# Editing an antibody Fv against Cryptosporidium Elongin-C

Target, Elongin-C from Cryptosporidium: MSENKAEEKLKYVTLISQEGDEFQVETRLTKHIPTLDEKQIKNKTITFDFITSKHMKRVIEYLEFKDNYISRKNNENINFNVDEDEALDLLIIADKLGL

Starting Fv, numbered sequentially along each chain: VH: EVQLQQSGAELVRPGALVKLSCKASGFKFPKMPMHWVKQRPEQGLEWIGRIKPGDGKTIYDPKFQGKASITADTSSNTAYLQLSSLTSEDTAVYYCARRYPIEESEIDIYWGQGTSVTVSS VL: DIQMTQSPASLSVSVGETVTITCRASENIKESVAWYQQKQGKSPQLLVYAADILADGVPSRFSGSGSGTQYSLKINSLQSEDFGNYYCQHSPNTPQWTFGGGTKLEIK

Structure prediction before any mutation:
């Protein structure tokens, strides 16, 4: 009952990749991106011209991972795996995002 | 200055083919998808499809499969809508439209001025 | 495929009245909604995006609201220049767009 009401009241921000693909995430995840200011979040749409759609999926997975870790929902086996073929690109993106 | 400039009005015969253009200028993000929309006289807005200019990938509303073909030329920042086997049902105004991120603009979605296509015998 | 059901199809109202137009989505569209005004012979003009953010230059008598599957456009203190057609839109860049059926607003 209360979970359904909370889900309906969730607020979302749209993250747009360099190709224009849209990824709607809960606003609370943006608190993990220190380079964003309040104006960008208030406008609900944030475009990242340096992030491809493939990498955006990975960034969102990391944000969800970090959010769960901080919330203490699961303290076991807490690692975020990065494949060798994506590592350099994700490092560059993380640096630009302040992660 | 951000603009979507569409090609001029077309008067064409049934069964013919027409190719409409939409030139984008002033956009910081030239790879954003371009959308095409149809509006028959006194009717609502119908989405036709969209293209990602970077890789040319398209998606169409099923009603326009086989009717519409969307292409783009990234070197000229121009998208095209080709309509084939024209009938009176194709008489309409055709719009291009594109999202422009708010970073420097307060407008989220830009529309071209429209191109009138009239199919007459 | 997301469906957008817009109501009413038409309204005939007097200047100074308040109008509400609604749009129901077939699933949660997470506020990815735009509203347009279209005058005869002109391209659609953006009024609201992201459900409730007023586009630049749009008078404050216009407002958008909603979440989940239900969204609304409200026009307070209707002016004579507000007549025309209004459309809602589920407006993500990908995969596709969906328009509501439109609302014709006539002013007496």
């Amino acid at each position: 009952m209360s979970e359904n009401k909370a889900e309906e009241k969730l607020k979302y921000v749209t993250l747009i990749s360099q190709e224009g693909d849209e990824f709607q995430v809960e606003t609370r995840l943006t608190k993990h991106i220190p380079t964003l200011d309040e104006k960008q979040i208030k406008n609900k749409t944030i475009t990242f011209d340096f992030i491809t759609s493939k990498h955006m999926k990975r960034v969102i997975e990391y944000l969800e991972f970090k959010d769960n870790y901080i919330s203490r929902k699961n303290n076991e086996n807490i690692n975020f795996n990065v494949d060798e073929d994506e590592a350099l690109d994700l490092l560059i993106i993380a640096d630009k995002l302040g992660l | 200055e951000v603009q979507l400039q569409q090609s001029g009005a077309e008067l064409v015969r049934p069964g013919a083919l027409v190719k409409l253009s939409c030139k984008a200028s002033g956009f910081k993000f030239p790879k954003m998808p371009m959308h095409w929309v149809k509006q028959r006289p006194e009717q609502g807005l119908e989405w036709i499809g969209r293209i990602k200019p970077g890789d040319g990938k398209t998606i169409y509303d099923p009603k326009f499969q086989g009717k519409a073909s969307i292409t783009a030329d990234t070197s000229s920042n121009t998208a095209y809508l080709q309509l084939s086997s024209l009938t009176s049902e194709d008489t309409a105004v055709y719009y291009c439209a594109r999202r422009y991120p708010i970073e420097e603009s307060e407008i989220d979605i830009y529309w071209g001025q429209g191109t009138s296509v009239t199919v007459s015998s | 495929d997301i469906q957008m059901t817009q109501s009413p199809a038409s309204l005939s109202v007097s200047v100074g009245e308040t109008v509400t137009i609604t749009c129901r989505a077939s699933e949660n569209i997470k506020e990815s909604v735009a509203w347009y005004q279209q005058k005869q012979g002109k391209s659609p003009q953006l009024l609201v995006y992201a459900a409730d953010i007023l586009a630049d230059g749009v008078p404050s008598r216009f407002s958008g609201s909603g979440s989940g599957t239900q969204y609304s456009l409200k026009i307070n203190s209707l002016q004579s220049e507000d007549f025309g057609n209004y459309y809602c839109q589920h407006s993500p860049n990908t995969p596709q767009w969906t328009f509501g059926g439109g609302t014709k607003l006539e002013i007496k």

All structures and outcomes here were computed, and none was confirmed by experiment.

## CDR-H1 and the light-chain loops

With heavy-chain Lys31→Phe + light-chain Ser32→Met, binding was expected to fall far below that of the starting design. Lys31 had only grazed target Gln18 and Glu19, and Ser32 target Glu22 and Gln24. The mutant could not be placed reliably, so any clash between the new hydrophobic groups and these polar surroundings remained a guess.

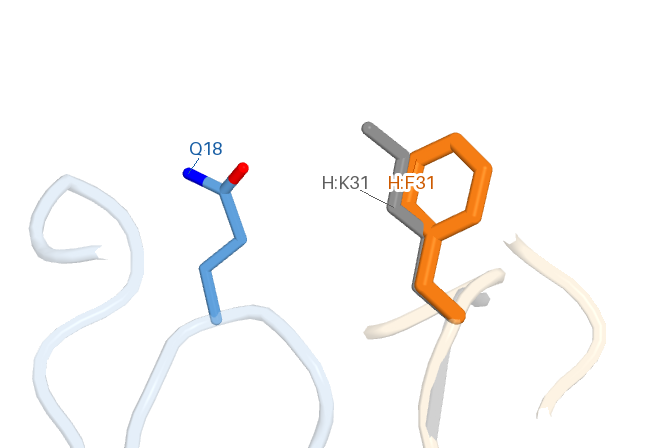
Heavy-chain Lys31→Phe near target Gln18, overlaid on the earlier pose, with the old side chain gray, the new one orange and target residues blue. Only one of the repeated predictions is pictured each time, with dashes for its possible hydrogen bonds; some don't hold up in repeat predictions, and the text doesn't count them.

Next came light-chain Lys30→Gly + Pro92→Lys + Thr94→Ser, which greatly lowered predicted affinity. Lys30 had rested against target Tyr12 and Gln24, Pro92 had brushed target Glu22, and Thr94 had packed and hydrogen-bonded with target Asp21. No dependable pose emerged. Trimming two contacting side chains may have cost packing, while replacing proline may have loosened CDR-L3.

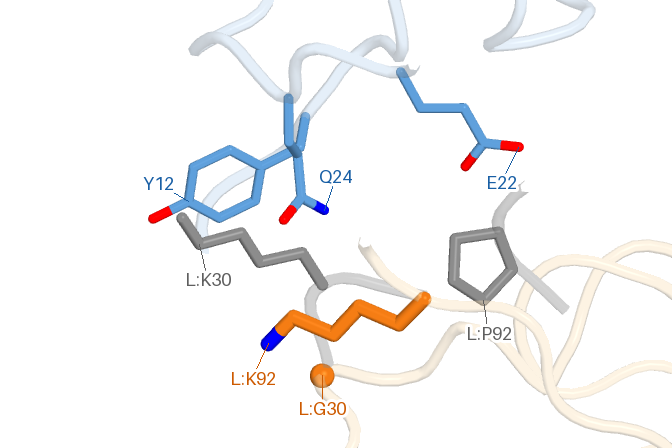
Light-chain Lys30→Gly + Pro92→Lys with target Tyr12, Glu22 and Gln24.

Heavy-chain Met32→Phe + light-chain Ala50→Ile + Pro92→Val severely compromised predicted affinity. Met32 had lain against target Ile16 and Gly20, Ala50 had packed on target Lys44 and bonded to it through the backbone, and Pro92 had lightly touched target Glu22. The mutant's position was uncertain, but the first two sites may have lacked room for bulkier groups.

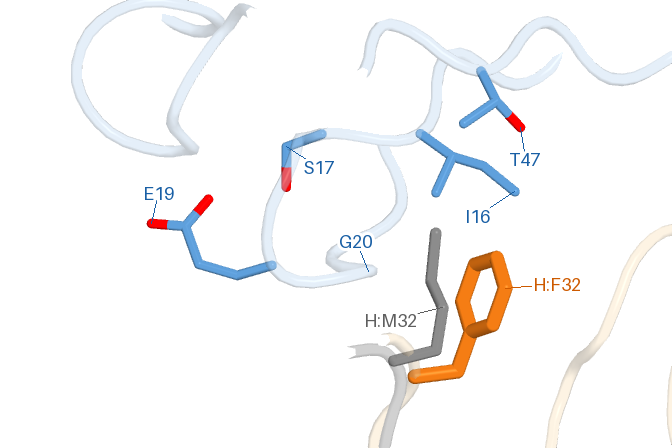
Heavy-chain Met32→Phe among target Ile16, Ser17, Glu19, Gly20 and Thr47.

The prediction for light-chain Asn28→Ala + Ile29→Leu + Ser32→Gln was strongly affinity-reducing. The original residues had made only glancing contact with target Tyr12, Gln24 and Glu22, and the mutant had no trustworthy pose. Those contacts did not explain so large a drop, and the starting design stayed in place.

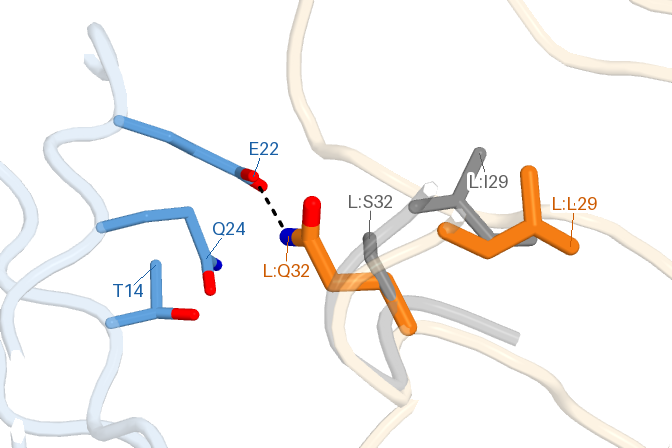
Light-chain Ser32→Gln + Ile29→Leu near target Thr14, Glu22 and Gln24.

## CDR-H3

Modeling placed heavy-chain Arg99→Lys + Ser105→Gly + Glu106→Gly far above the starting design. Lys99 kept the salt bridge to target Glu22 and added packing against it. Ser105 and Glu106 had lacked steady contacts, whereas the Gly105 backbone hydrogen-bonded to target Asn43 and Gly106 paired backbone to backbone with the target strand at Thr45.

Heavy-chain Glu104 also gained packing on target Lys39, and light-chain Tyr49 bonded to the backbone of target Asn43. Packing was lost between heavy-chain Phe29 and target Thr47, and between light-chain Ile53 and target Asn43. Glycine, being small and flexible, plausibly let the loop lie closer, though no edit was tested alone. All three were carried forward.

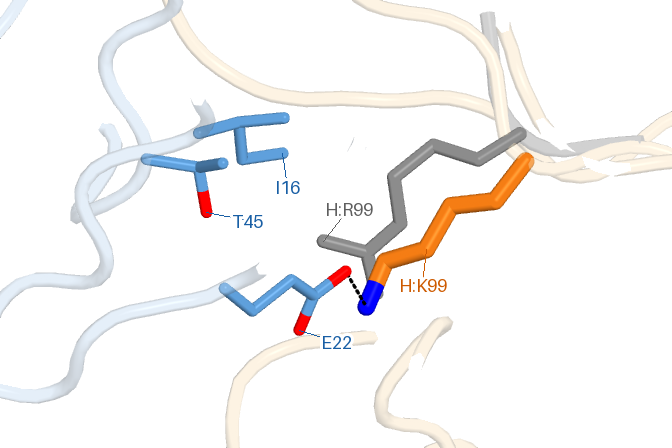
Heavy-chain Arg99→Lys with target Ile16, Glu22 and Thr45.

The next mutant, heavy-chain Tyr100→Glu + Glu104→Pro, appeared in the model to enhance binding over the best design so far. Neither residue at position 100 held a steady contact. Pro104 gave up glutamate's salt bridge to target Lys39 but kept the packing and added a backbone hydrogen bond to target Asn43. Heavy-chain Phe29 regained target Thr47, while Lys99 lost its packing on target Glu22. Proline may have steadied the loop just ahead of the glycines, but the two edits were not separated. Both were kept, and this became the best design so far.

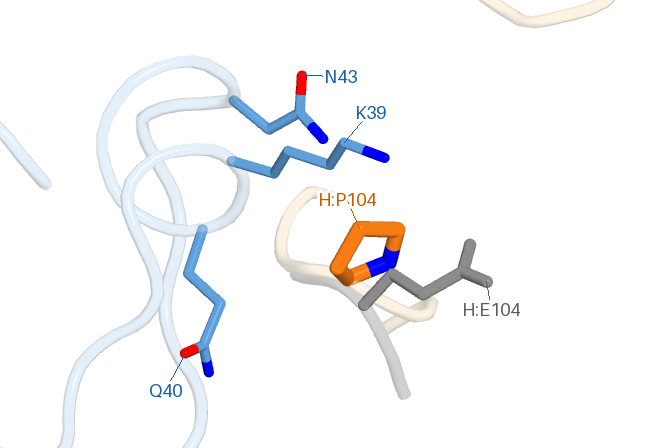
Heavy-chain Glu104→Pro beside target Lys39, Gln40 and Asn43.

## Contacts around CDR-H1, CDR-H2 and CDR-L1

Once heavy-chain Phe29→Tyr + Lys52→Asn + light-chain Lys30→Leu were introduced, binding was expected to decrease sharply from the best design so far. Phe29 had packed on target Thr47 and Asp49, Lys52 had formed a salt bridge with target Asp21, and Lys30 had leaned on target Tyr12 and Gln24. Neutral asparagine cannot replace that charge pair, one possible cause, but no reliable pose was available to check.

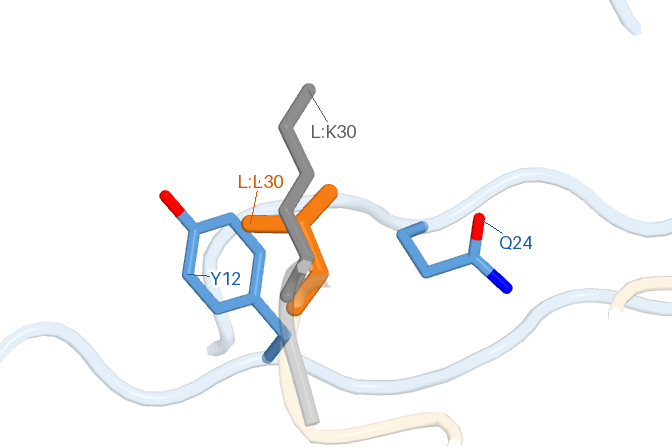
Light-chain Lys30→Leu near target Tyr12 and Gln24, overlaid on the earlier pose.

## CDR-H3 and its light-chain partners

For heavy-chain Gly105→Asn + Gly106→Gln + light-chain Thr94→Val, predicted affinity was much lower. Asn105 kept the backbone bond to target Asn43 and added packing and a hydrogen bond with target Gln40. However, Gln106 lost the pairing with target Thr45 and only skimmed Asn43. Val94, lacking threonine's hydroxyl, lost the bond to target Asp21, and light-chain Tyr49 let go of target Asn43. The new contacts apparently could not repay these losses.

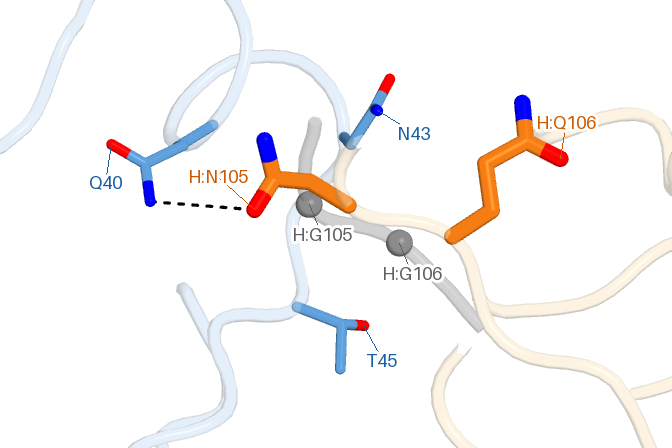
Heavy-chain Gly105→Asn + Gly106→Gln with target Gln40, Asn43 and Thr45.

Heavy-chain Gly105→Thr + light-chain Tyr49→Glu badly compromised computed affinity. Thr105 packed on target Gln40 and Ile46 and still hydrogen-bonded to Asn43, but the shorter Glu49 lost tyrosine's bond to the target backbone and hardly reached target Asn43 or Thr45. Heavy-chain Pro104 shifted from target Lys39 to Gln40 and lost its own bond to Asn43, while heavy-chain Glu103 came near the like-charged target Asp49. Together, these changes suggested a displaced loop.

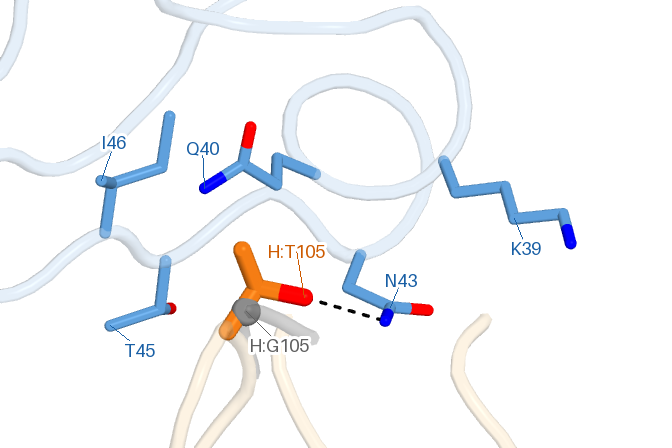
Heavy-chain Gly105→Thr among target Lys39, Gln40, Asn43, Thr45 and Ile46.

## The target's Gln18–Glu22 stretch

Heavy-chain Lys31→Phe + light-chain Asn93→Lys was predicted to be strongly affinity-reducing. Lys31 had been marginal, next to target Gln18 and Glu19. Asn93 had hydrogen-bonded to the backbone of target Gly20, packed on target Glu22 and bonded to it through its own backbone. Lysine might seem suited to this acidic patch, yet the mutant found no convincing pose. A short amide may fit better, although Phe31, now present in two poor mutants, could equally have been responsible.

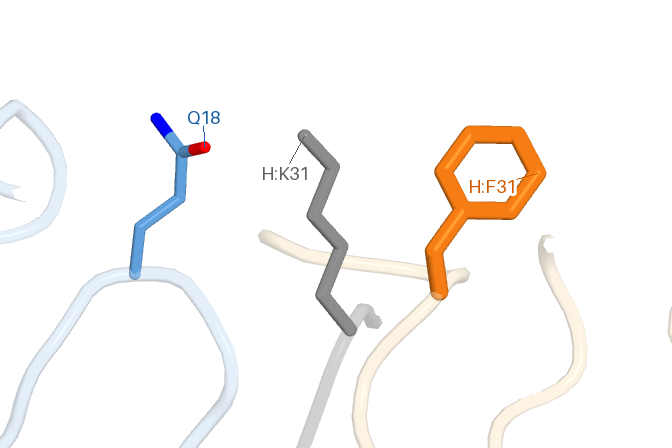
Heavy-chain Lys31→Phe near target Gln18, overlaid on the earlier pose.

## CDR-H3 and CDR-L1

Computation put heavy-chain Gly105→Ile + Gly106→Arg far below the best design so far. The glycines had supplied backbone bonds to target Asn43 and Thr45, and their replacements left the pose unresolved. With nothing else edited, this was the clearest sign that the pair could not both take large side chains, presumably because the loop ran so close to the target.

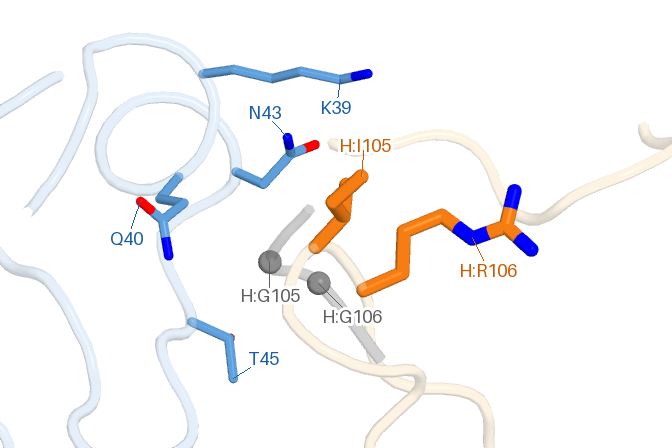
Heavy-chain Gly105→Ile + Gly106→Arg near target Lys39, Gln40, Asn43 and Thr45.

When heavy-chain Pro104→Ser + Gly105→Asn + light-chain Lys30→Leu was modeled, it appeared to impair binding greatly. Ser104 kept the backbone bond to target Asn43 but lost the packing on target Lys39, and Asn105 was left just brushing Asn43. Leu30 preserved the packing on target Tyr12 and Gln24 and added a backbone bond to Gln24, while heavy-chain Lys99 regained packing on target Glu22. The visible losses thus pointed toward CDR-H3.

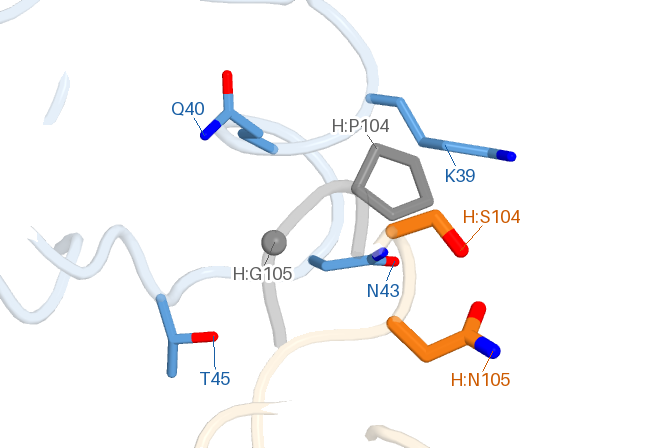
Heavy-chain Pro104→Ser + Gly105→Asn with target Lys39, Gln40, Asn43 and Thr45.

With heavy-chain Ile107→Phe + light-chain Lys30→Asn, binding was expected to drop steeply. Phe107 packed on target Thr45, as isoleucine had. Asn30 traded lysine's packing on target Tyr12 and Gln24 for a hydrogen bond to Gln24. Losing the long aliphatic stem beside an aromatic ring may have mattered, though the contacts did not clear the bulkier Phe107.

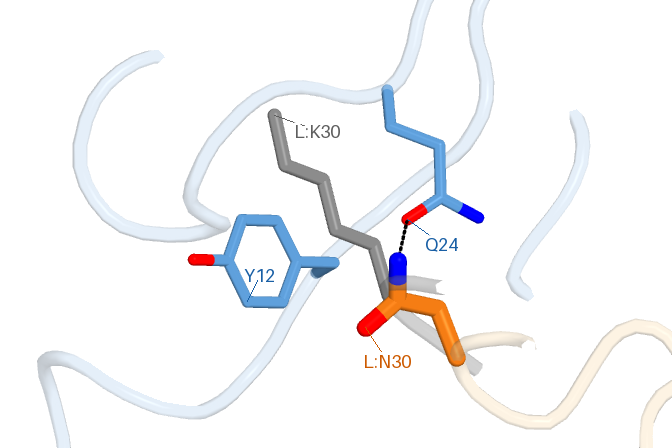
Light-chain Lys30→Asn beside target Tyr12 and Gln24.

## The light chain at target Asn43 and Lys44

Light-chain Glu31→Gln + Tyr49→Asn lowered predicted affinity by a plain but more moderate margin. Neutral Gln31 turned the salt bridge with target Lys44 into a hydrogen bond, and Asn49 lost tyrosine's bond to the backbone of target Asn43. Heavy-chain Pro104 moved its backbone bond from target Asn43 to Gln40 and packed there, while light-chain Lys30 gained a backbone bond to target Gln24. These substitutes seemingly fell short of the lost charge and reach.

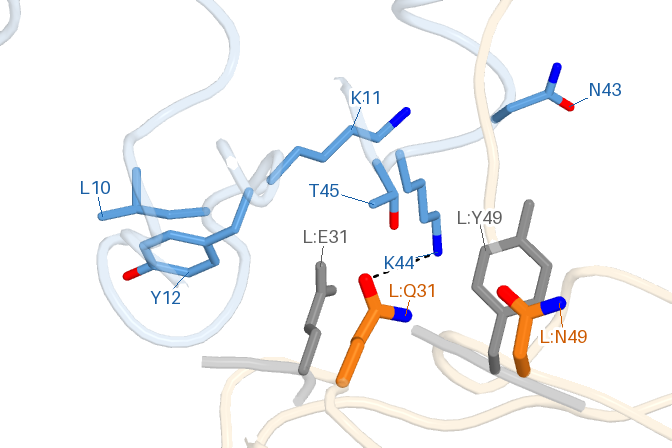
Light-chain Glu31→Gln + Tyr49→Asn with target Leu10, Lys11, Tyr12, Asn43, Lys44 and Thr45.

## Around target Gly20

Heavy-chain Pro33→Lys + Lys52→Arg heavily compromised modeled affinity. Pro33 had sat against target Gly20, and Lys52 had paired with target Asp21. Despite the added positive charge near acidic residues, the mutant could not be positioned with confidence. Since glycine has no side chain, Pro33 had been packing directly on target backbone, which may have left little room for lysine.

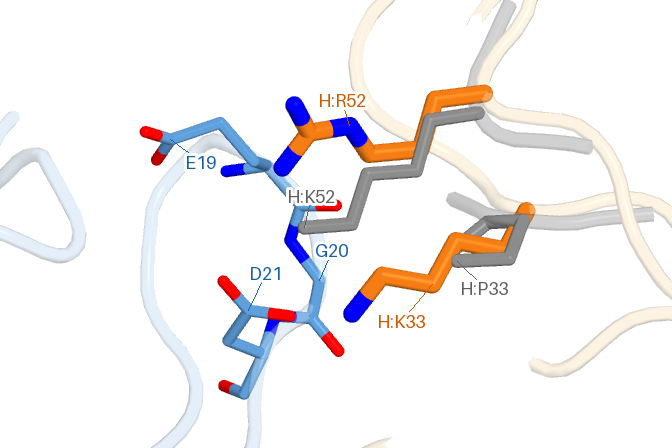
Heavy-chain Lys52→Arg + Pro33→Lys near target Glu19, Gly20 and Asp21, overlaid on the earlier pose.

The forecast for heavy-chain Met32→Gln + Pro101→Val + Gly106→Leu was strongly affinity-reducing. Polar Gln32 kept only slight contact with target Ile16 and Gly20, where methionine had packed. Val101 retained proline's packing on target Thr47, but Leu106 lost the backbone pairing with target Thr45. Heavy-chain Phe29 left target Thr47, and Pro104 exchanged target Lys39 and Asn43 for Gln40. New packing of light-chain Ser32 on target Gln24 and Ile53 on target Asn43 apparently did not compensate.

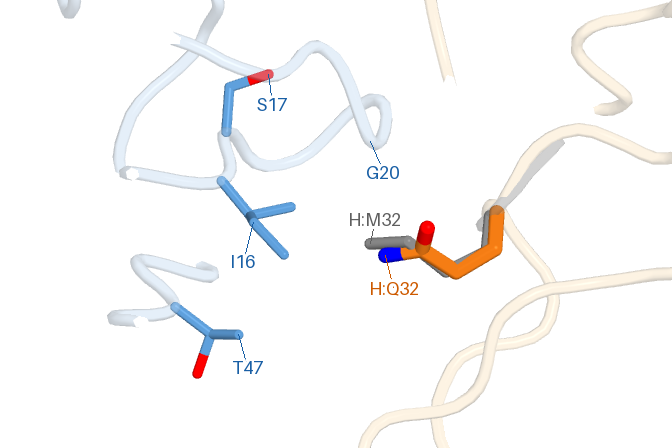
Heavy-chain Met32→Gln among target Ile16, Ser17, Gly20 and Thr47.

Modeling ranked heavy-chain Pro33→Arg + light-chain Lys30→Arg + Asn93→Ser far below the best design so far. The edits replaced the residues packed against target Gly20, against Tyr12 and Gln24, and against Glu22, respectively. No credible pose remained. Crowding at position 33 would fit the earlier lysine result, but serine's shorter reach toward the backbone of target Gly20 was another candidate.

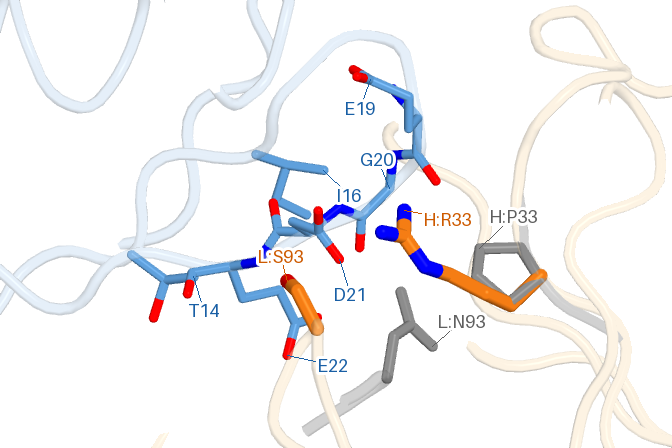
Light-chain Asn93→Ser + heavy-chain Pro33→Arg with target Thr14, Ile16, Glu19, Gly20, Asp21 and Glu22, overlaid on the earlier pose.

## What the target wants from a binder

The best design overall carried heavy-chain Arg99→Lys + Tyr100→Glu + Glu104→Pro + Ser105→Gly + Glu106→Gly, all in CDR-H3. It was predicted to bind far better than the start, with a confidently modeled interface.

Its sequence: VH: EVQLQQSGAELVRPGALVKLSCKASGFKFPKMPMHWVKQRPEQGLEWIGRIKPGDGKTIYDPKFQGKASITADTSSNTAYLQLSSLTSEDTAVYYCARKEPIEPGGIDIYWGQGTSVTVSS VL: DIQMTQSPASLSVSVGETVTITCRASENIKESVAWYQQKQGKSPQLLVYAADILADGVPSRFSGSGSGTQYSLKINSLQSEDFGNYYCQHSPNTPQWTFGGGTKLEIK

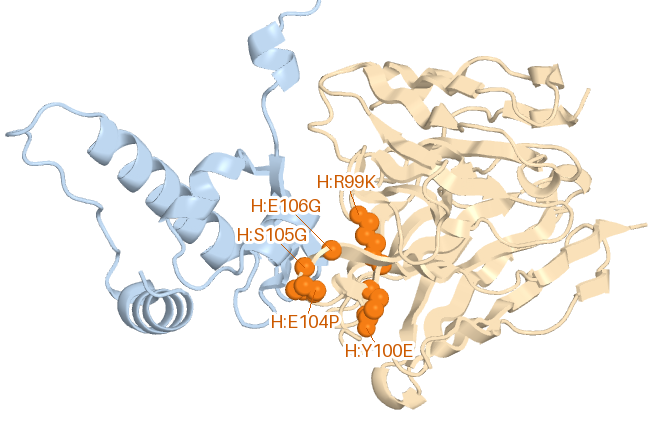
The final complex, with the target pale blue, the binder pale orange and side chains that differ from the start as orange spheres.

The predictions favored a CDR-H3 lying close along the target helix at Lys39 and Asn43 and the strand at Thr45. That meant proline at heavy-chain 104, glycines at 105 and 106 bonding through their backbones, and Ile107 packing alongside. Light-chain Tyr49 contributed the reach to bond to the backbone of target Asn43.

They also favored matched charges: heavy-chain Lys52 and Lys99 opposite target Asp21 and Glu22, and light-chain Glu31 and Asp52 opposite target Lys44. Short polar side chains at light-chain Asn93 and Thr94 supplied hydrogen bonds along target Gly20 to Glu22. Nonpolar packing came from heavy-chain Met32 and Pro33 at the target's Ile16–Gly20 patch, heavy-chain Phe29 and Pro101 at target Thr47, and the stem of light-chain Lys30 at target Tyr12.

The predictions argued against side chains at heavy-chain 105 and 106, long basic residues at heavy-chain 33, shortening light-chain Tyr49, and neutralizing the salt bridges, with Glu104→Pro the one favored exception. Every mutant combined several edits, so these preferences are inferences about groups of changes rather than proven effects of single residues.